The binder, an antibody Fv, covers a surface of the 10 kDa chaperonin from Hyphomicrobiales where strands lie beside helices rich in charged side chains. All structures and outcomes here are predictions, untested by experiment.

Target: MPSLAEVHQAQMRRAIEKTGEVLTLRRVVPNAPPIEKQVRGRVMGYAPDELAAGISIGERKVILPADEVEASGFPTPLRKGTDRIVVRGTHLTIVEVDDSTRRIGGELVAYEIRASGA

Starting design: VH: QVQLVQSGGEVKKPGASVKVSCKASGYTFTSDRISWVRQAPGQGLEWMGWIDPKRGMTNYEQKFQGRVTMTTDTSTGTAYMELRSLTSDDTAVYYCARDRYNRDTGSYYTGMDVWGQGTTVTVSS VL: DIQLTQSPDSLAVSLGERATINCKSSQSVYLKRYKRNLLAWYQQKPGQPPKLLIYWASTRASGVPDRFSGSGSGTDFTLTISSLQAEDVAVYYCQQYRRVPYTFGGGTKVDIK

Computed backbone of the complex, before any changes:
Amino acid sequence: MPSLAEVHQAQMRRAIEKTGEVLTLRRVVPNAPPIEKQVRGRVMGYAPDELAAGISIGERKVILPADEVEASGFPTPLRKGTDRIVVRGTHLTIVEVDDSTRRIGGELVAYEIRASGA
Amino acid sequence: QVQLVQSGGEVKKPGASVKVSCKASGYTFTSDRISWVRQAPGQGLEWMGWIDPKRGMTNYEQKFQGRVTMTTDTSTGTAYMELRSLTSDDTAVYYCARDRYNRDTGSYYTGMDVWGQGTTVTVSS
Amino acid sequence: DIQLTQSPDSLAVSLGERATINCKSSQSVYLKRYKRNLLAWYQQKPGQPPKLLIYWASTRASGVPDRFSGSGSGTDFTLTISSLQAEDVAVYYCQQYRRVPYTFGGGTKVDIK
Repeated sequence: MPSLAEVHQAQMRRAIEKTGEVLTLRRVVPNAPPIEKQVRGRVMGYAPDELAAGISIGERKVILPADEVEASGFPTPLRKGTDRIVVRGTHLTIVEVDDSTRRIGGELVAYEIRASGA
Repeated sequence: QVQLVQSGGEVKKPGASVKVSCKASGYTFTSDRISWVRQAPGQGLEWMGWIDPKRGMTNYEQKFQGRVTMTTDTSTGTAYMELRSLTSDDTAVYYCARDRYNRDTGSYYTGMDVWGQGTTVTVSS
Repeated sequence: DIQLTQSPDSLAVSLGERATINCKSSQSVYLKRYKRNLLAWYQQKPGQPPKLLIYWASTRASGVPDRFSGSGSGTDFTLTISSLQAEDVAVYYCQQYRRVPYTFGGGTKVDIK
């Protein structure tokens, strides 16, 4: 029988397959082409109670499966302020990275990212 | 019977582009990725990237980033690889391969199990 | 990037004898979530595309004879041909698919002694 972690991972992947989209993780490298890797993740707005906590309405919550980020070869940890997530051609700057909350058995399942557009 | 059939060989001048096709048959085209791998004369295998037609995404080896574009036409079950700004270092046999993504449980990979016959690209002045 | 080093570069083995090919990766290719080493072995004969022999380090692909086996974990892997046949003369490549970019070993040429 699959473990609880395996079941939860499968459910998250089905949700991302159903409601997610292709995103590009981008890191500028001095004197070299930027590192760009595509991953599938979920992009959404923030709930009213989250906006009341000081998040601006134009910011986006991005959920990225940890194993997809790792498999993509994109460098970790993700860098606030310099790494970007490109959504349908729009560059969003990573403002915060939560790599602590979405864990099962101590293993990171997903990043939750706050990203800001221009 | 699963089969990948590639377009014919090409001779190109430096600075030109080449677009190689890979027609899939015998399986559900969108169920798996297509990887592109090249092999220079007398050399080993070099992975270039993959395209995932179900998810509409690609990932490329960094050295090709910016000069390679991989696309698919799901209505014909055909994958394409375009390499731009060719140099003599790009002379190679180019292969497409079915890259098994073993499904609903995530990143569960079982290798490149079916390969095209290869397309020879020669870049000479 | 994960580099793969194969050894030896070539070997000659008598018909019916054991051939052993090693592949060492610069980083672990083990995927903890699925408890699998994401390492494959391919056979390539002259003028032909590569053929998948082994995936997940030790699982034979469909139609691959029992004399081919893979072993190892983490960073150290071995392909064994338990009783070399004439049709096994080829170049053998290991390949990791744990993370992009996927990389191949340099190849091992196997000949009949």

Binder residues carry HC (heavy chain) or LC (light chain) and are numbered sequentially along each chain, not by an antibody scheme. Unprefixed residues are the target's. At the start, CDR-H2 lies against the strand residues Val22 and Gln38 to Arg40, while light-chain loops meet Asp67 and Glu70 to Ser72. Each design is compared with the reference, the best so far.

What do HC D104S and HC T105I do in CDR-H3?

Result: The modelled interface is essentially unchanged, and neither edit is kept. The old residues have no steady target contact, and their replacements only graze Ala10 and Arg13.

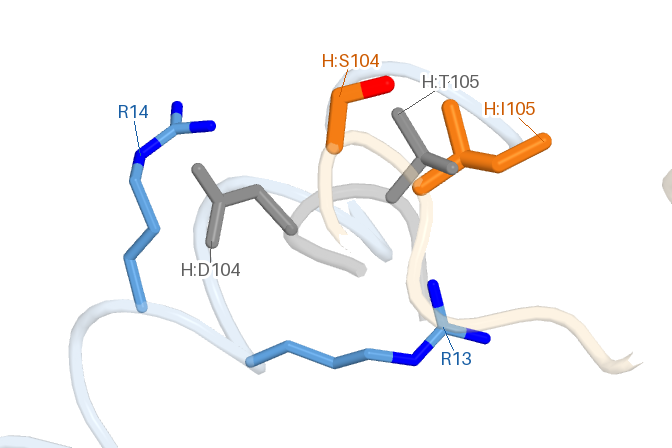
HC D104S and HC T105I near Arg13 and Arg14, with old side chains gray, new ones orange and target residues blue. Dashes in these pictures mark polar contacts in a single prediction; some don't hold up in repeat predictions, and the text doesn't count them.

What about HC T58S in CDR-H2 with HC D104E in CDR-H3?

Result: The modelled interaction gets stronger, and this becomes the reference. HC Ser58 keeps the backbone hydrogen bond to Gln38, though threonine's second bond goes. HC Glu104 reaches Arg14, which the shorter aspartate does not. That reach may help, but neither edit is tested alone.

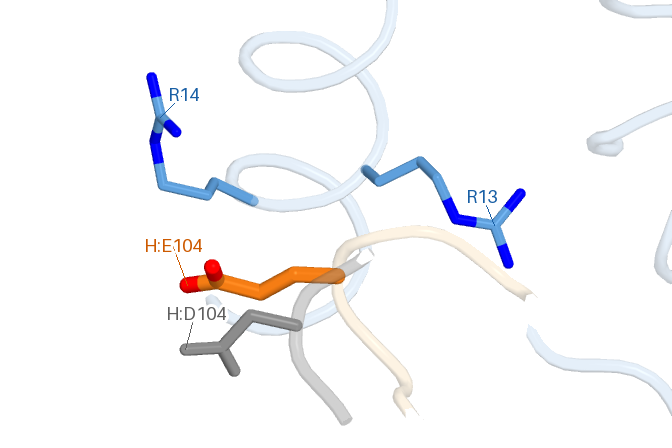
HC D104E with Arg13 and Arg14.

How does CDR-H2 take HC K54G and HC M57V?

Result: The pair is computed to be unfavorable and is dropped. HC Gly54 loses lysine's faint contact with Glu17, while HC Val57 packs against Val22, Gln38 and Val39 as methionine does. Farther off, LC Val100 loses its backbone bond to Ala71, suggesting a shifted fit.

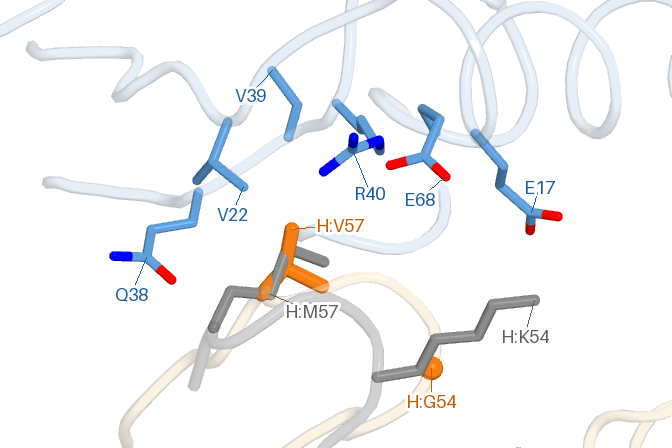
HC M57V and HC K54G with Glu17, Val22 and Gln38 to Arg40.

What follows from HC Y101S and HC Y108F in CDR-H3?

Result: The modelled interaction holds level, so the reference stays. HC Tyr101's hydrogen bond to Glu68 and HC Tyr108's packing on Ala71 both vanish, so these contacts appear dispensable here.

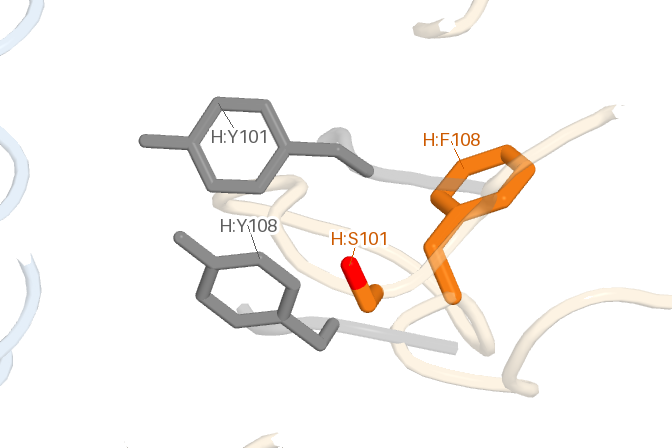
HC Y101S and HC Y108F, with the old binder laid onto the new pose.

What happens with HC R103S in CDR-H3 and LC R99D in CDR-L3?

Result: The modelled interface deteriorates sharply, and both are discarded. HC position 103 trades packing on Glu17 for a hydrogen bond to Arg13. LC position 99 stops packing on Ala71 and brushes Glu70, whose negative charge may repel the new aspartate. LC Val100's backbone bond to Ala71 also breaks.

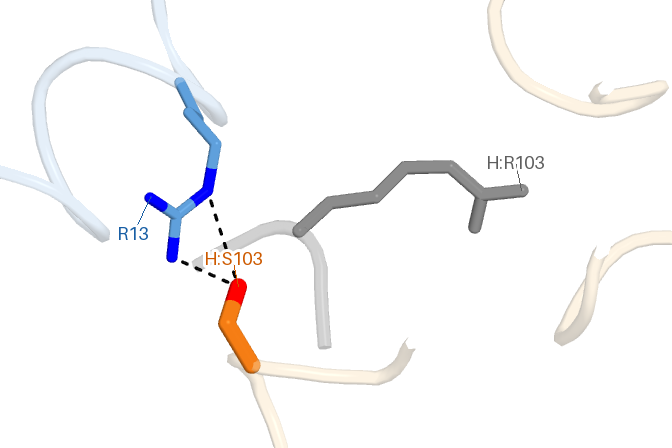
HC R103S with Arg13, the old binder laid onto the new pose.

And HC R55F in CDR-H2 with LC R99Q in CDR-L3?

Result: The modelled interface improves, giving a new reference. HC Arg55 forms salt bridges with Glu17 and Glu68 but sits near the like charges of Arg13 and Arg40. Phenylalanine instead packs against Glu17, Val22 and Arg40, plausibly replacing mixed electrostatics with nonpolar contact. LC Gln99 preserves arginine's packing on Ala71.

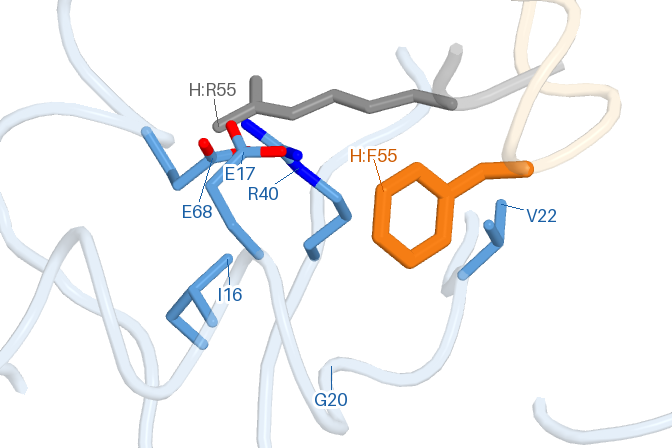
HC R55F with Glu17, Val22, Arg40 and Glu68.

How do LC R33F in CDR-L1 and LC V100A in CDR-L3 fare?

Result: The modelled interaction gets weaker, and neither is retained. LC Phe33 gives up salt bridges with Glu70 and Glu107 to lie against a patch including Glu6, Gln9 and Ile104. LC Ala100 loses valine's packing on Ser72, and its backbone bond moves from Ala71 to Glu70. Either change could be responsible.

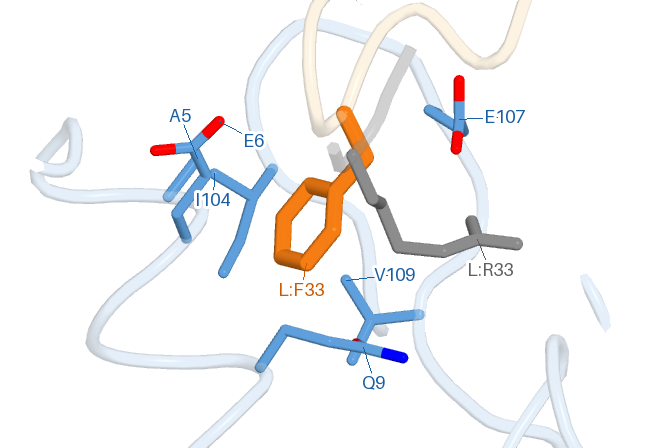
LC R33F with Glu6, Gln9, Ile104 and Glu107, the old binder laid onto the new pose.

What comes of HC N59S in CDR-H2 and LC R98N in CDR-L3?

Result: This design is computed to be strongly unfavorable and is set aside. In the reference, HC Asn59 packs against Lys37 and Gln38 and hydrogen-bonds to the Gln38 backbone, while LC Arg98 forms a salt bridge with Glu70. The edited binder cannot be placed reliably, perhaps because two anchors change at once.

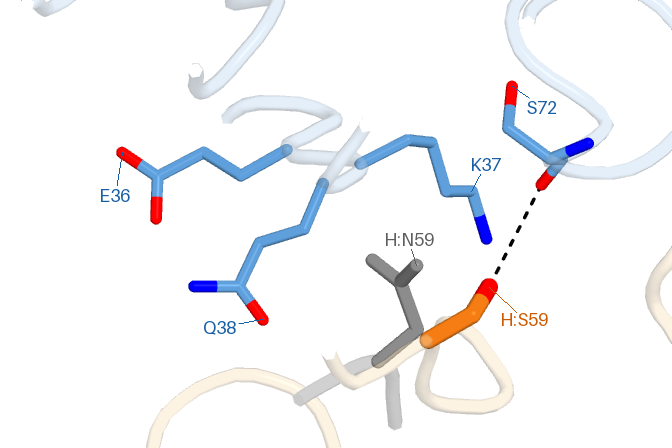
HC N59S with Glu36, Lys37, Gln38 and Ser72.

Where do HC D52N in CDR-H2 and LC R98L in CDR-L3 lead?

Result: The modelled interaction gets much weaker, so the reference stands. HC position 52 has no steady target contact either way. Uncharged LC Leu98 cannot keep the Glu70 salt bridge, the likelier cause, and LC Val100's backbone bond to Ala71 goes too.

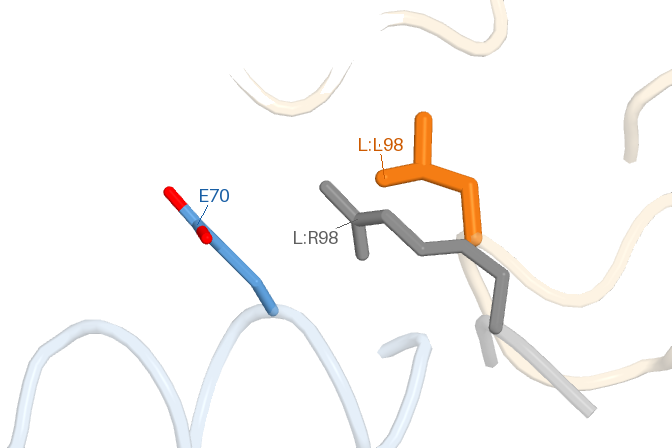
LC R98L with Glu70.

What is the effect of HC K54V in CDR-H2 and HC Y108K in CDR-H3?

Result: The modelled interface deteriorates greatly, and the edits are dropped. HC Val54 loses a faint contact with Glu17, the previously unengaged HC position 108 gains one, and HC Arg103 stops packing there. These small changes do not explain so large a decline.

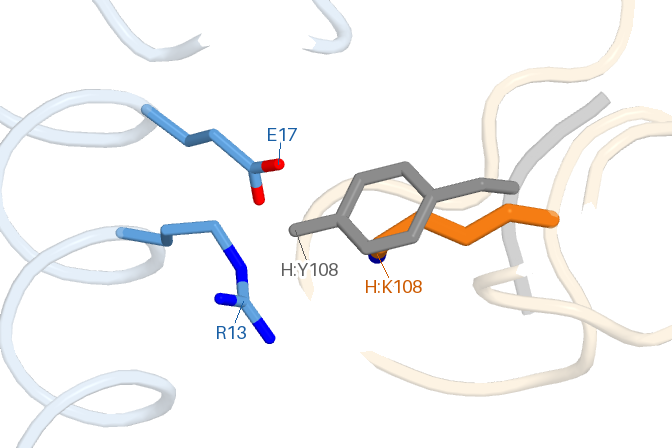
HC Y108K with Arg13 and Glu17.

How about HC N59V in CDR-H2 with LC Y34L in CDR-L1?

Result: Together they are computed to be very unfavorable, and neither is kept. No reliable pose emerges. LC Tyr34 only skims Arg13 and Asp67 in the reference, so suspicion falls on HC position 59, where valine lacks an amide to bond with the Gln38 backbone.

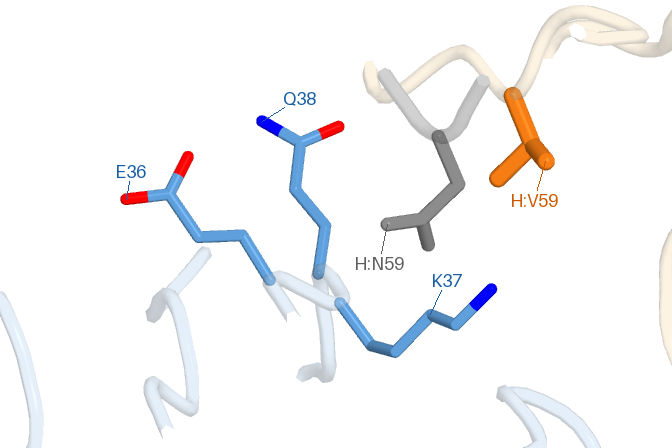
HC N59V with Glu36, Lys37 and Gln38.

What do HC T105H in CDR-H3 and LC L31A in CDR-L1 bring?

Result: The pair is computed to be favorable and becomes the reference. Neither new residue steadily touches the target, and LC Leu31's slight contact with Glu70 disappears. The benefit may be indirect: HC Lys54 now hydrogen-bonds to the Lys18 backbone, and HC Phe55 gains packing on Lys18 and Thr19.

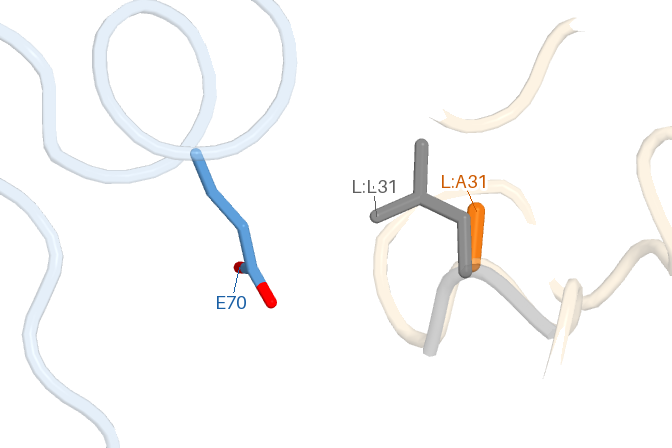
LC L31A with Glu70.

What changes with HC F55A in CDR-H2 and HC Y109L in CDR-H3?

Result: The modelled interface deteriorates, leaving the reference in place. Of phenylalanine's partners Lys18, Thr19, Val22 and Arg40, alanine retains only Arg40, and HC Lys54's bond to Lys18 is lost. HC position 109 gives up just a glancing contact with Ala71, so the missing ring probably matters more.

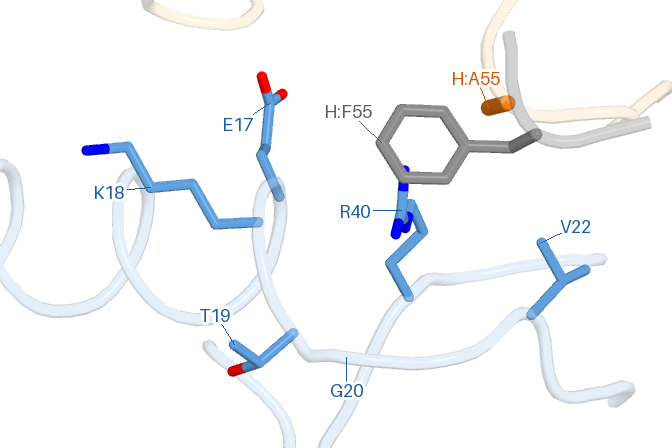
HC F55A with Glu17 to Gly20, Val22 and Arg40.

How do HC G56Q in CDR-H2 and LC R33I in CDR-L1 compare?

Result: The modelled interaction is about as strong as before, and neither is adopted. HC position 56 still only grazes Gln38. LC Ile33 packs on Gln9, Arg13 and Asp67, losing arginine's salt bridges with Glu17 and Asp67 but also its like-charge approach to Arg13. These effects may cancel.

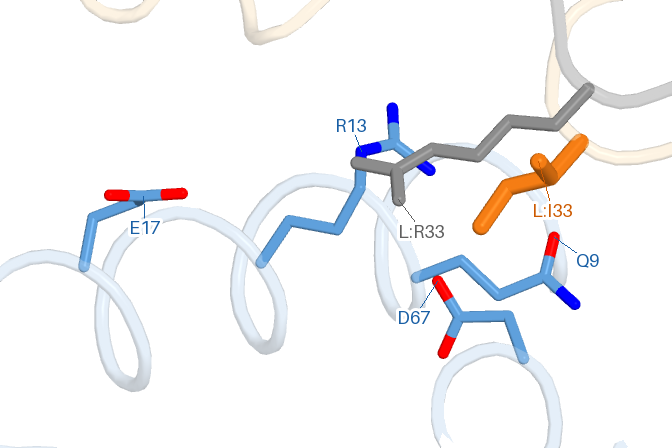
LC R33I with Gln9, Arg13, Glu17 and Asp67.

The best design overall, computed to be far more favorable than the start and confidently placed, carries HC R55F, T58S, D104E and T105H with LC L31A and R99Q: VH: QVQLVQSGGEVKKPGASVKVSCKASGYTFTSDRISWVRQAPGQGLEWMGWIDPKFGMSNYEQKFQGRVTMTTDTSTGTAYMELRSLTSDDTAVYYCARDRYNREHGSYYTGMDVWGQGTTVTVSS VL: DIQLTQSPDSLAVSLGERATINCKSSQSVYAKRYKRNLLAWYQQKPGQPPKLLIYWASTRASGVPDRFSGSGSGTDFTLTISSLQAEDVAVYYCQQYRQVPYTFGGGTKVDIK

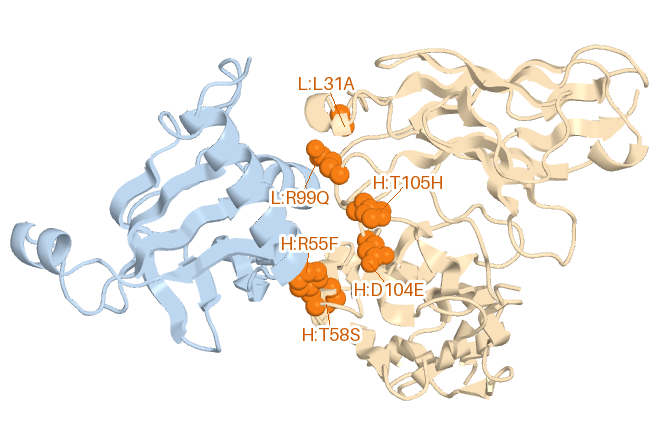
The whole final complex, target pale blue and binder pale orange, with side chains that differ from the start as orange spheres.

Because edits come in pairs, what this target wants is inferred position by position. Along its strands, the predictions favor a large nonpolar ring at HC 55 against Val22 and Arg40, HC Met57 packed beside it, and hydrogen bonds to Gln38 from the HC Ser58 backbone and HC Asn59. Around Glu70 to Ser72, they favor a positive charge at LC 98, neutral glutamine at LC 99, and LC Val100 with its backbone bond to Ala71. They argue against shrinking HC 55, replacing HC Lys54 or HC Asn59, neutralizing LC Arg98, or placing an acid beside Glu70.